# Substitutions in a minibinder against a Clostridiaceae DUF1653 protein

The binder covers a surface of strands, adjoining loops and a little helix on its target, a DUF1653 domain-containing protein from Clostridiaceae. Charged, aromatic and aliphatic side chains all line this patch. The binder itself is a helical protein of 83 residues. No experiment stands behind the structures or outcomes here; all are computed predictions.

Target sequence: MDRTIKPGRYRHFKGNWYVVEGTATHTETEELLVIYSPEDKEKRLFARPLTMFIEAVPDGKENPTGQARRFMHEDEV

Starting binder: DGILAYLMALTPEPVVAQLRKPRVARRFERTAYRVARREGLSGEEFRKARSLVREVLSHVREGRPKEAYDALDDLMEVLLGVN

Computed backbone of the complex, before any changes:
């Protein structure tokens, strides 16, 4: 699997910004997890499978930014 | 809060598989409400969190993994301000 994630700032489709700190392998599922934190709040690390991090915005969700994917790198916004 | 972090680190099908277990579903509910109180959610915000907990479990019961995951994602935003 040759999937990687560009480090840096990502915007969630609802408009909030996050920083991707890196990735980790889930020891039980072997899924690649994206490790990220809110840009403008108290730092706390969150983890989500890469596949869910980059997936298209779910149908029927309010999409204030109009972006195509759940999180998009600042260079693509 | 470990159950919430654990579920968010799964893909949609495993989320459903875990939440179909009664003990996991109960822990998920209790943890969500405990976090909501700890974070000081208003009455309206708490009712929204409760509605989302019910929505997650409804999607689990009906076998809708992507929808369950999406509702879980919304719940995490309400509880912790993180998407």
């Amino acid at each position: 699997m040759d999937r990687t994630i560009k480090p840096g700032r990502y915007r969630h489709f609802k408009g909030n910004w996050y920083v991707v700190e890196g990735t980790a392998t889930h020891t039980e599922t072997e899924e690649l997890l994206v490790i990220y934190s809110p840009e403008d709040k108290e730092k706390r690390l969150f983890a989500r499978p890469l596949t869910m991090f980059i997936e298209a915005v779910p149908d029927g969700k309010e999409n204030p930014t109009g972006q195509a994917r759940r999180f998009m790198h600042e260079d693509e916004v | 809060d470990g159950i919430l972090a654990y579920l968010m680190a799964l893909t949609p099908e495993p989320v459903v598989a875990q939440l179909r277990k009664p003990r996991v579903a109960r822990r998920f509910e209790r943890t969500a409400y405990r976090v909501a109180r700890r974070e000081g959610l208003s009455g309206e915000e708490f009712r929204k969190a409760r509605s989302l907990v019910r929505e997650v479990l409804s999607h689990v019961r009906e076998g809708r993994p992507k929808e369950a995951y999406d509702a879980l994602d919304d719940l995490m935003e309400v509880l912790l301000g993180v998407n």

Every substitution is in the binder, and each variant is made from and compared with the best design so far.

## 1. Met8→Gln, Tyr69→Lys, Val82→Leu and Asn83→Met

Binder Met8 grazes target Ala47, Arg48 and Pro49, while Tyr69 hydrogen-bonds to target Arg48 and rests on Met52. In the binder's tail, Val82 lies against target Tyr18 and Phe46, and Asn83 contacts target His12, Tyr18, Tyr36 and Arg48.

Our model estimates that these substitutions greatly diminish binding, so the starting design stays. No reliable complex emerges, leaving no contacts to show which change is responsible.

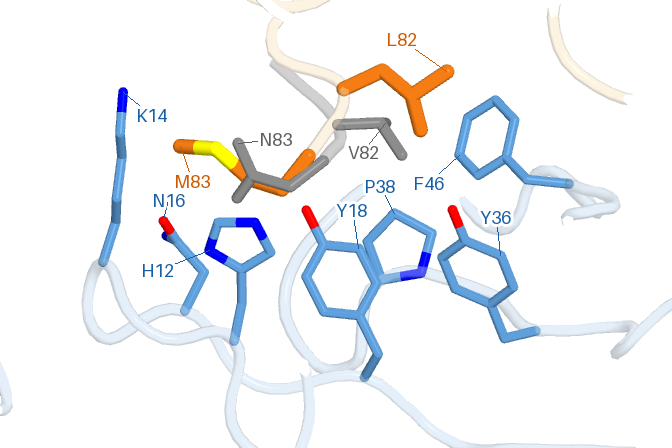
Asn83→Met and Val82→Leu near target His12, Tyr18 and Phe46, with old side chains gray, new ones orange and target residues blue. Throughout, dashed lines are the polar contacts of just the one model drawn; the discussion ignores those that don't recur across predictions.

## 2. Met8→Arg

Met8, in binder helix 1, makes only glancing contact with target Ala47, Arg48 and Pro49.

The Met8→Arg variant is predicted to bind more strongly and becomes the best design so far. Arg8 hydrogen-bonds to target Tyr36, which may outweigh the cost of approaching the positive target Arg48. An unfavorable pairing of binder Asp70 with target Glu55 also disappears.

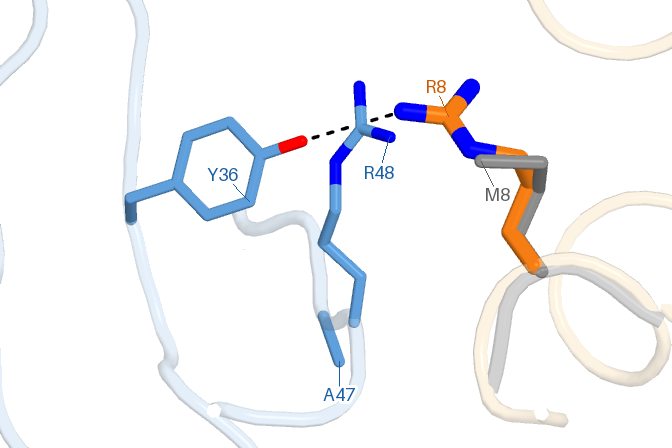
Met8→Arg beside target Tyr36, Ala47 and Arg48.

## 3. Arg38→Asp

Arg38, in binder helix 3, sits near another positive charge, target Arg44.

In the prediction, Arg38→Asp renders the binder no more or less sticky, and it is not kept. Asp38 removes the repulsion but finds no lasting partner, suggesting that this position is peripheral.

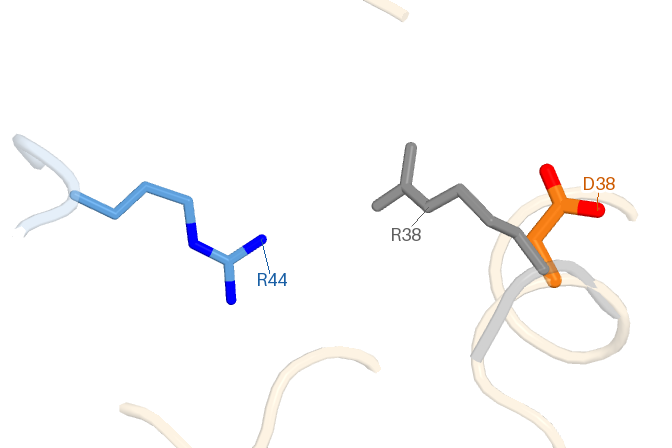
Arg38→Asp with target Arg44.

## 4. Asn83→Ser

The binder's terminal Asn83 lies against target His12 and Tyr18. Its side chain hydrogen-bonds to target Asn16 and Tyr18, and its backbone to Tyr18, Tyr36 and Arg48.

Our model estimates that Asn83→Ser weakens binding, so Asn83 stays. Serine gains a hydrogen bond to target His12 but loses both original side-chain bonds and the backbone bond to Tyr36. It is probably too short to replace the amide.

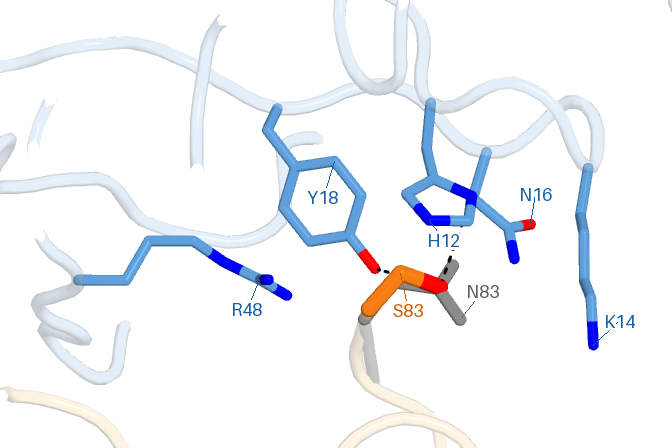
Asn83→Ser among target His12, Asn16, Tyr18 and Arg48.

## 5. Arg8→Phe, Asp70→Asn, Asp73→Glu and Asn83→Gln

Binder Arg8 bonds to target Tyr36, and Asn83 to target Asn16 and Tyr18. In helix 5, Asp70 contacts target Pro58 and Lys61, while Asp73 forms salt bridges with target Arg48 and Arg70.

This variant is expected to bind about as strongly as the best design so far and is set aside. Phe8 leans on target Arg48, Glu73 adds a bridge to target Lys61, and Asn70 and Gln83 preserve most earlier contacts. The changes may be individually neutral or may offset one another.

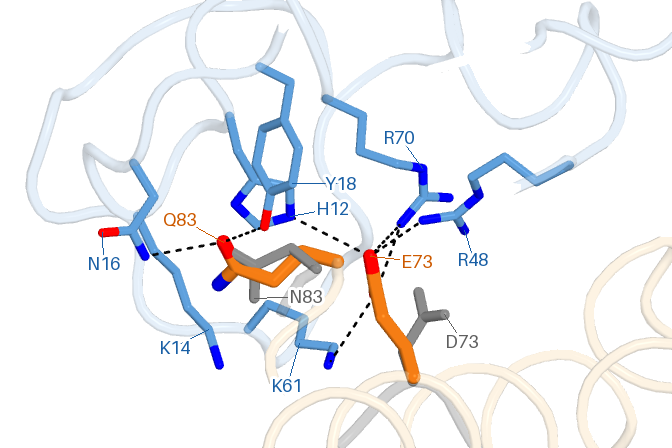
Asn83→Gln and Asp73→Glu with target Asn16, Tyr18, Arg48, Lys61 and Arg70.

## 6. Arg8→Glu and Tyr69→Asp

Binder Arg8 hydrogen-bonds to target Tyr36. Tyr69, in helix 5, bonds to target Arg48 and covers Met52.

As modelled, the pair renders the binder far less sticky and is discarded. The binder cannot be placed with confidence. Variant 1 also replaces Tyr69, hinting that its ring matters, although neither variant isolates it and both alter position 8.

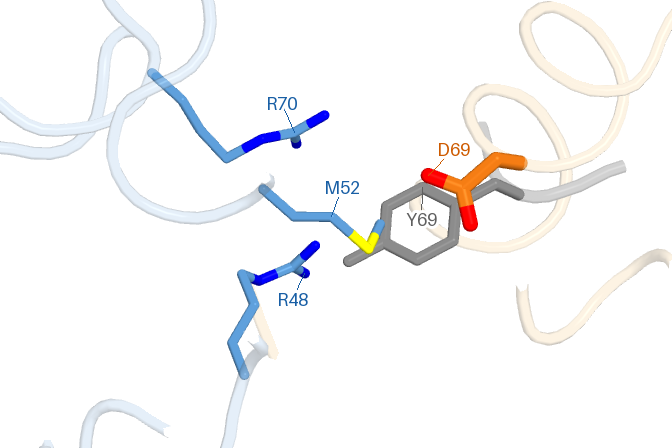
Tyr69→Asp near target Arg48, Met52 and Arg70.

## 7. Thr11→Asn and Asp70→Val

Thr11, in a binder loop, rests on target Pro49 and Met52. Binder Asp70 touches target Pro58 and Lys61, with a backbone hydrogen bond to the latter.

Our model estimates that the pair diminishes binding, and neither is kept. Asn11 only brushes target Met52, Val70 retains just its packing against target Lys61, and the binder's tail loses hydrogen bonds. Either substitution might shift how the binder sits.

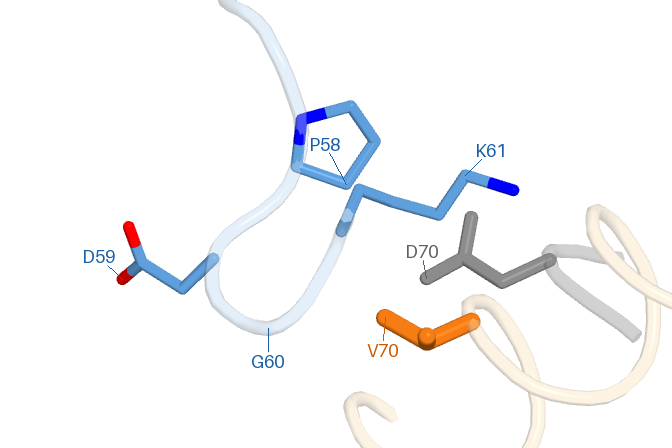
Asp70→Val beside the target segment from Pro58 to Lys61.

## 8. Glu77→Gln

Glu77, in binder helix 5, lies along target Lys14 and forms a salt bridge with it.

The Glu77→Gln variant is predicted to bind less strongly, so Glu77 stays. Gln77 only skims target Lys14 and Asn16. Because glutamine is nearly the same size as glutamate, the missing charge is the likely cause.

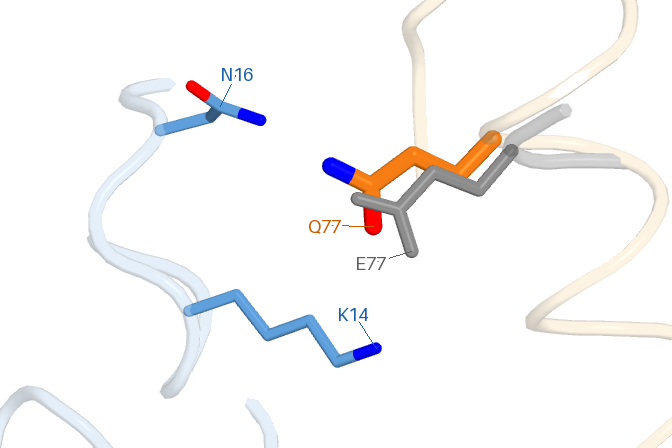
Glu77→Gln with target Lys14 and Asn16.

## 9. Arg38→His and Asp73→Asn

Binder Arg38 lies near target Arg44, and binder Asp73 pairs with target Arg48 and Arg70.

In the computation, these substitutions make the binder much less sticky, and both are dropped. His38 has no stable partner. Asn73 scarcely reaches the arginines, and binder Tyr69 loses its bond to target Arg48. Since position 38 tolerates a charge reversal in variant 3, neutralizing position 73 is the likelier cause.

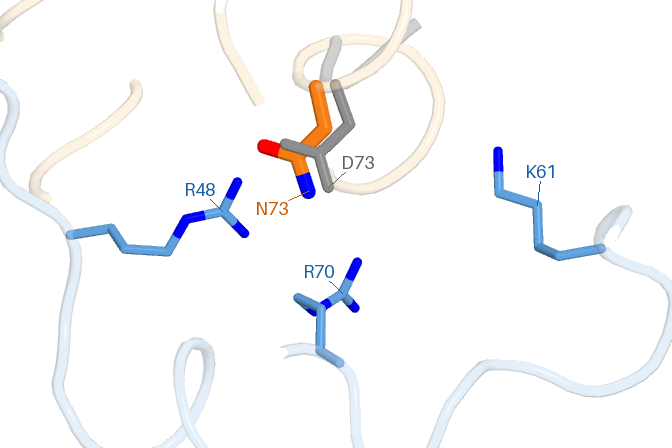
Asp73→Asn facing target Arg48, Lys61 and Arg70.

## 10. Pro14→Arg and Asp73→Glu

Pro14, in binder helix 2, has no regular contact with the target. Binder Asp73 bridges target Arg48 and Arg70.

Our model estimates that the pair boosts binding, and both are carried forward. Binder Arg14 lies against target Thr29 and forms a salt bridge with Glu31. The longer Glu73 keeps both arginine bridges and also touches and hydrogen-bonds to target His12. Binder Asp70 trades its contacts with target Lys61 for a bridge to Arg70. Either substitution, or both, could explain the gain.

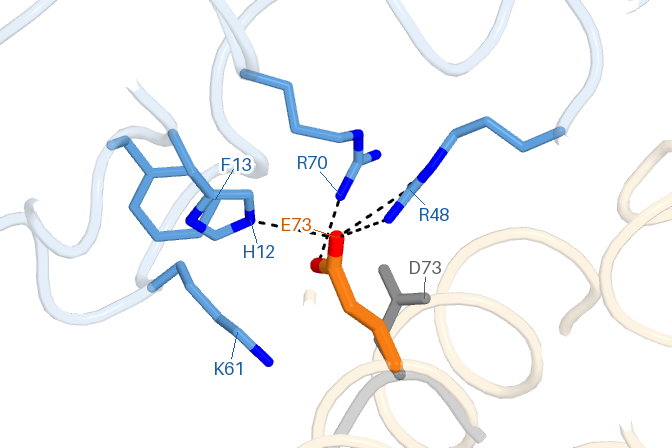
Asp73→Glu among target His12, Arg48 and Arg70.

## 11. Ala9→Ser

Ala9, in binder helix 1, sets its methyl group against target Leu33.

The Ala9→Ser variant is computed to bind about as strongly as the best design so far, and Ala9 stays. Ser9 hydrogen-bonds to target His26, and binder Tyr6 to target Glu28. These polar contacts may simply balance the lost packing.

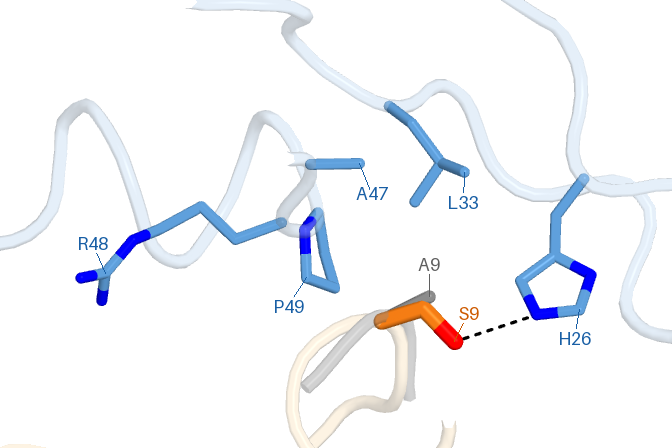
Ala9→Ser near target His26 and Leu33.

## 12. Arg14→Lys, Glu77→Asn, Gly81→Glu and Asn83→Gln

Binder Arg14 and Glu77 form salt bridges with target Glu31 and Lys14, respectively. In the tail, Gly81 makes a backbone hydrogen bond to target Lys41, and the Asn83 amide bonds to target Asn16 and Tyr18.

In the model, the combination leaves the binder less sticky, so it is not kept. Binder Lys14 still touches target Thr29 but misses Glu31, and Asn77 loses contact. Glu81 adds a bridge to target Lys41, while Gln83 preserves the hydrogen bonds. The lost bridges plausibly outweigh the new one, in keeping with variant 8.

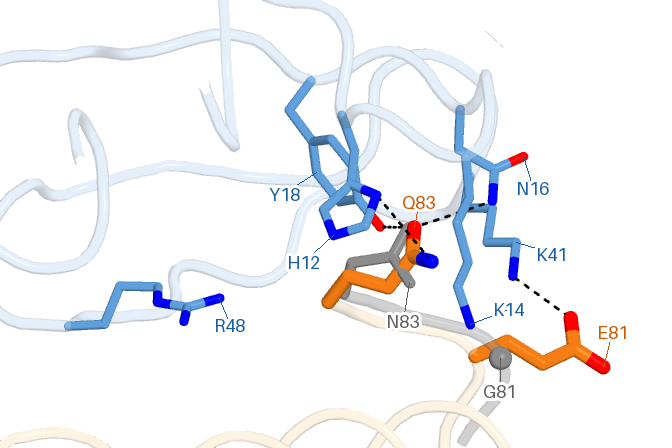
Asn83→Gln and Gly81→Glu with target Asn16, Tyr18 and Lys41.

## 13. Ala9→Val, Asp70→Glu, Glu73→Asp and Val82→Pro

Binder Ala9 touches target Leu33, and Val82 touches target Phe46. Binder Asp70 contacts target Pro58 and Arg70, while Glu73 engages target His12, Arg48 and Arg70.

Our model estimates little change in binding, and none is adopted. Val9 additionally reaches target Ala47, and Glu70 gains a bridge to target Lys61. Asp73 keeps its bridges but loses target His12, Pro82 makes only faint contact, and binder Arg8 and Gly81 lose their hydrogen bonds. Gains and losses may cancel.

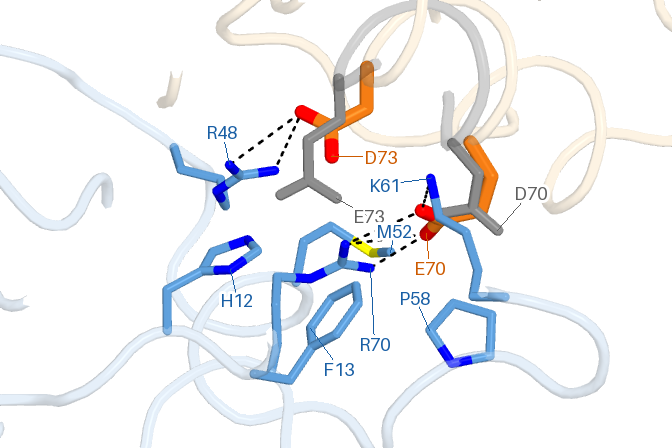
Asp70→Glu and Glu73→Asp near target His12, Arg48, Lys61 and Arg70.

## 14. Thr11→Ile

The binder's loop residue Thr11 rests on target Pro49.

The Thr11→Ile variant is predicted to bind about as well as the best design so far, which stays unchanged. Ile11 contacts target Glu31 as well as Pro49, but extra packing here appears to offer little.

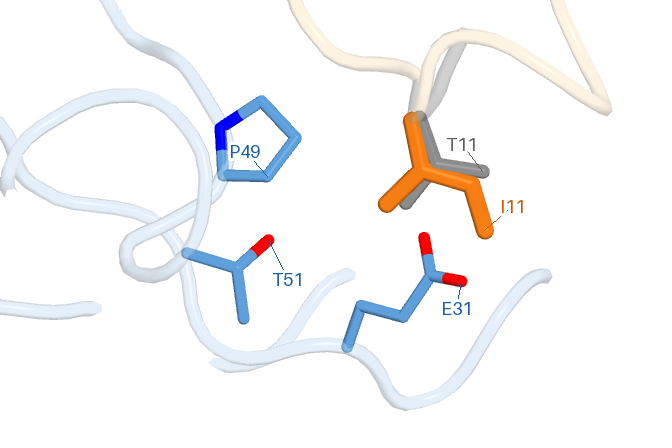
Thr11→Ile beside target Glu31, Pro49 and Thr51.

## 15. Ala9→Leu

Binder Ala9 faces target Leu33 from helix 1.

In the prediction, Ala9→Leu renders the binder far less sticky, so alanine remains. Leu9 meets target Ala47 instead of Leu33. With serine tolerated alone and valine in combination, the likely explanation is that leucine exceeds the available space.

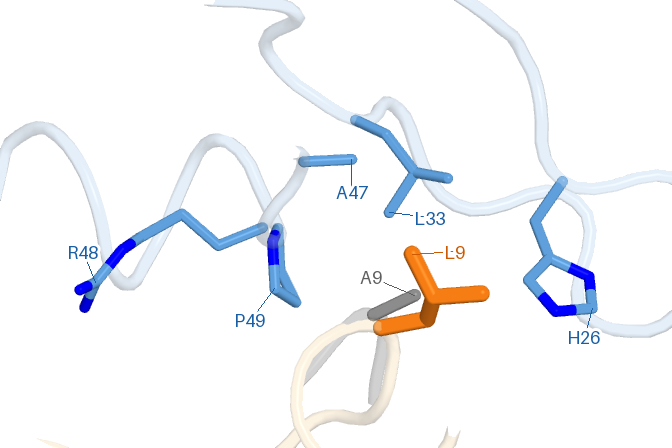
Ala9→Leu among target His26, Leu33 and Ala47.

## 16. Thr11→Ala, Val15→Ile, His59→Leu and Lys66→Arg

Binder Thr11 touches target Pro49, and Lys66 in helix 5 pairs with target Glu55. Val15 and His59, in binder helices 2 and 4, have no persistent target contacts.

Our model estimates that this set boosts binding, and all four are carried forward. Arg66 keeps the salt bridge, Ala11 only grazes target Glu31 and Pro49, and Ile15 and Leu59 remain off the interface. Binder Tyr69 gains packing against target Arg70. These contacts do not clearly explain the improvement.

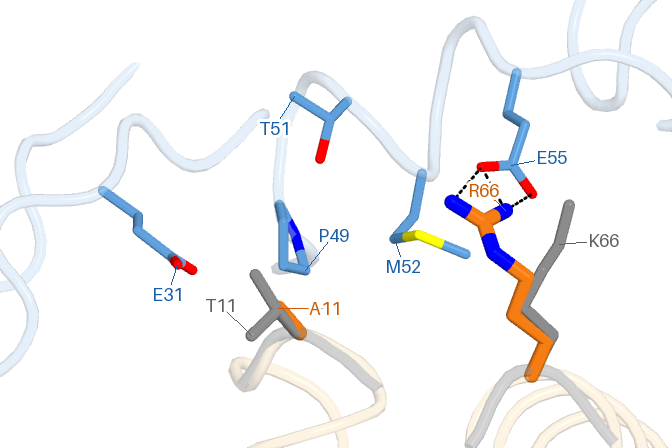
Thr11→Ala and Lys66→Arg with target Glu31, Pro49 and Glu55.

## 17. Ala11→Arg, Glu73→Lys, Glu77→Asp and Gly81→Ser

Binder Ala11 brushes target Glu31 and Pro49, and Glu73 engages target His12, Arg48 and Arg70. Binder Glu77 pairs with target Lys14, and Gly81 has a backbone bond to target Lys41.

This variant is expected to bind far less strongly and is discarded. The model finds no dependable arrangement for the complex. Placing Lys73 beside the target's arginines is a plausible cause, though the other substitutions may contribute.

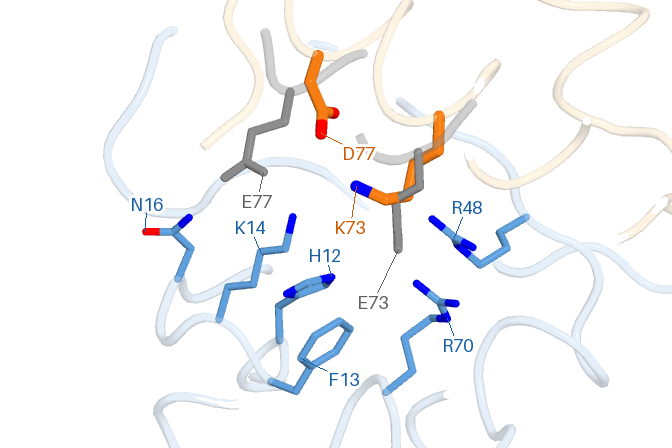
Glu73→Lys and Glu77→Asp near target His12, Lys14, Arg48 and Arg70.

## The best design and what the predictions favor

Variant 16 is the best overall, with predicted binding far stronger than at the start. It carries Met8→Arg, Thr11→Ala, Pro14→Arg, Val15→Ile, His59→Leu, Lys66→Arg and Asp73→Glu.

Final binder: DGILAYLRALAPERIVAQLRKPRVARRFERTAYRVARREGLSGEEFRKARSLVREVLSLVREGRPREAYDALEDLMEVLLGVN

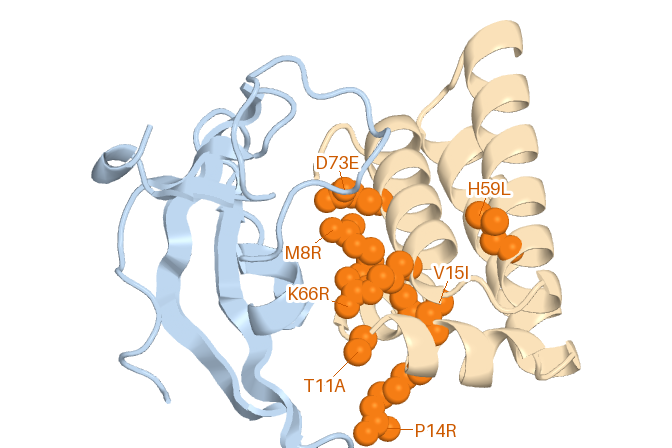
The final complex, with the target pale blue, the binder pale orange and side chains that differ from the start as orange spheres.

The predictions favor an acidic face on binder helix 5 opposite the target's basic residues. Position 73 needs a carboxylate for target Arg48 and Arg70, and glutamate there can also reach His12. Binder Glu77 pairs with target Lys14, with Asp70 and Asp74 adding salt bridges nearby. On the same helix, a basic residue at 66 complements target Glu55, and Tyr69 seems worth preserving against target Arg48 and Met52.

Elsewhere on the binder, the predictions favor arginine at 8, near target Tyr36, and a small residue at 9, against target Leu33. Arginine at 14 suits target Glu31, although its benefit is never isolated. In the tail, Val82 covers target Phe46, and an amide at 83 supplies hydrogen bonds to target Asn16 and Tyr18.

The modelled results argue against neutralizing binder positions 73 or 77, reversing the charge at 73, putting leucine at 9 or shortening 83 to serine. Charged replacements for Tyr69 also look risky, though here, as at 73, the evidence comes only from combined substitutions.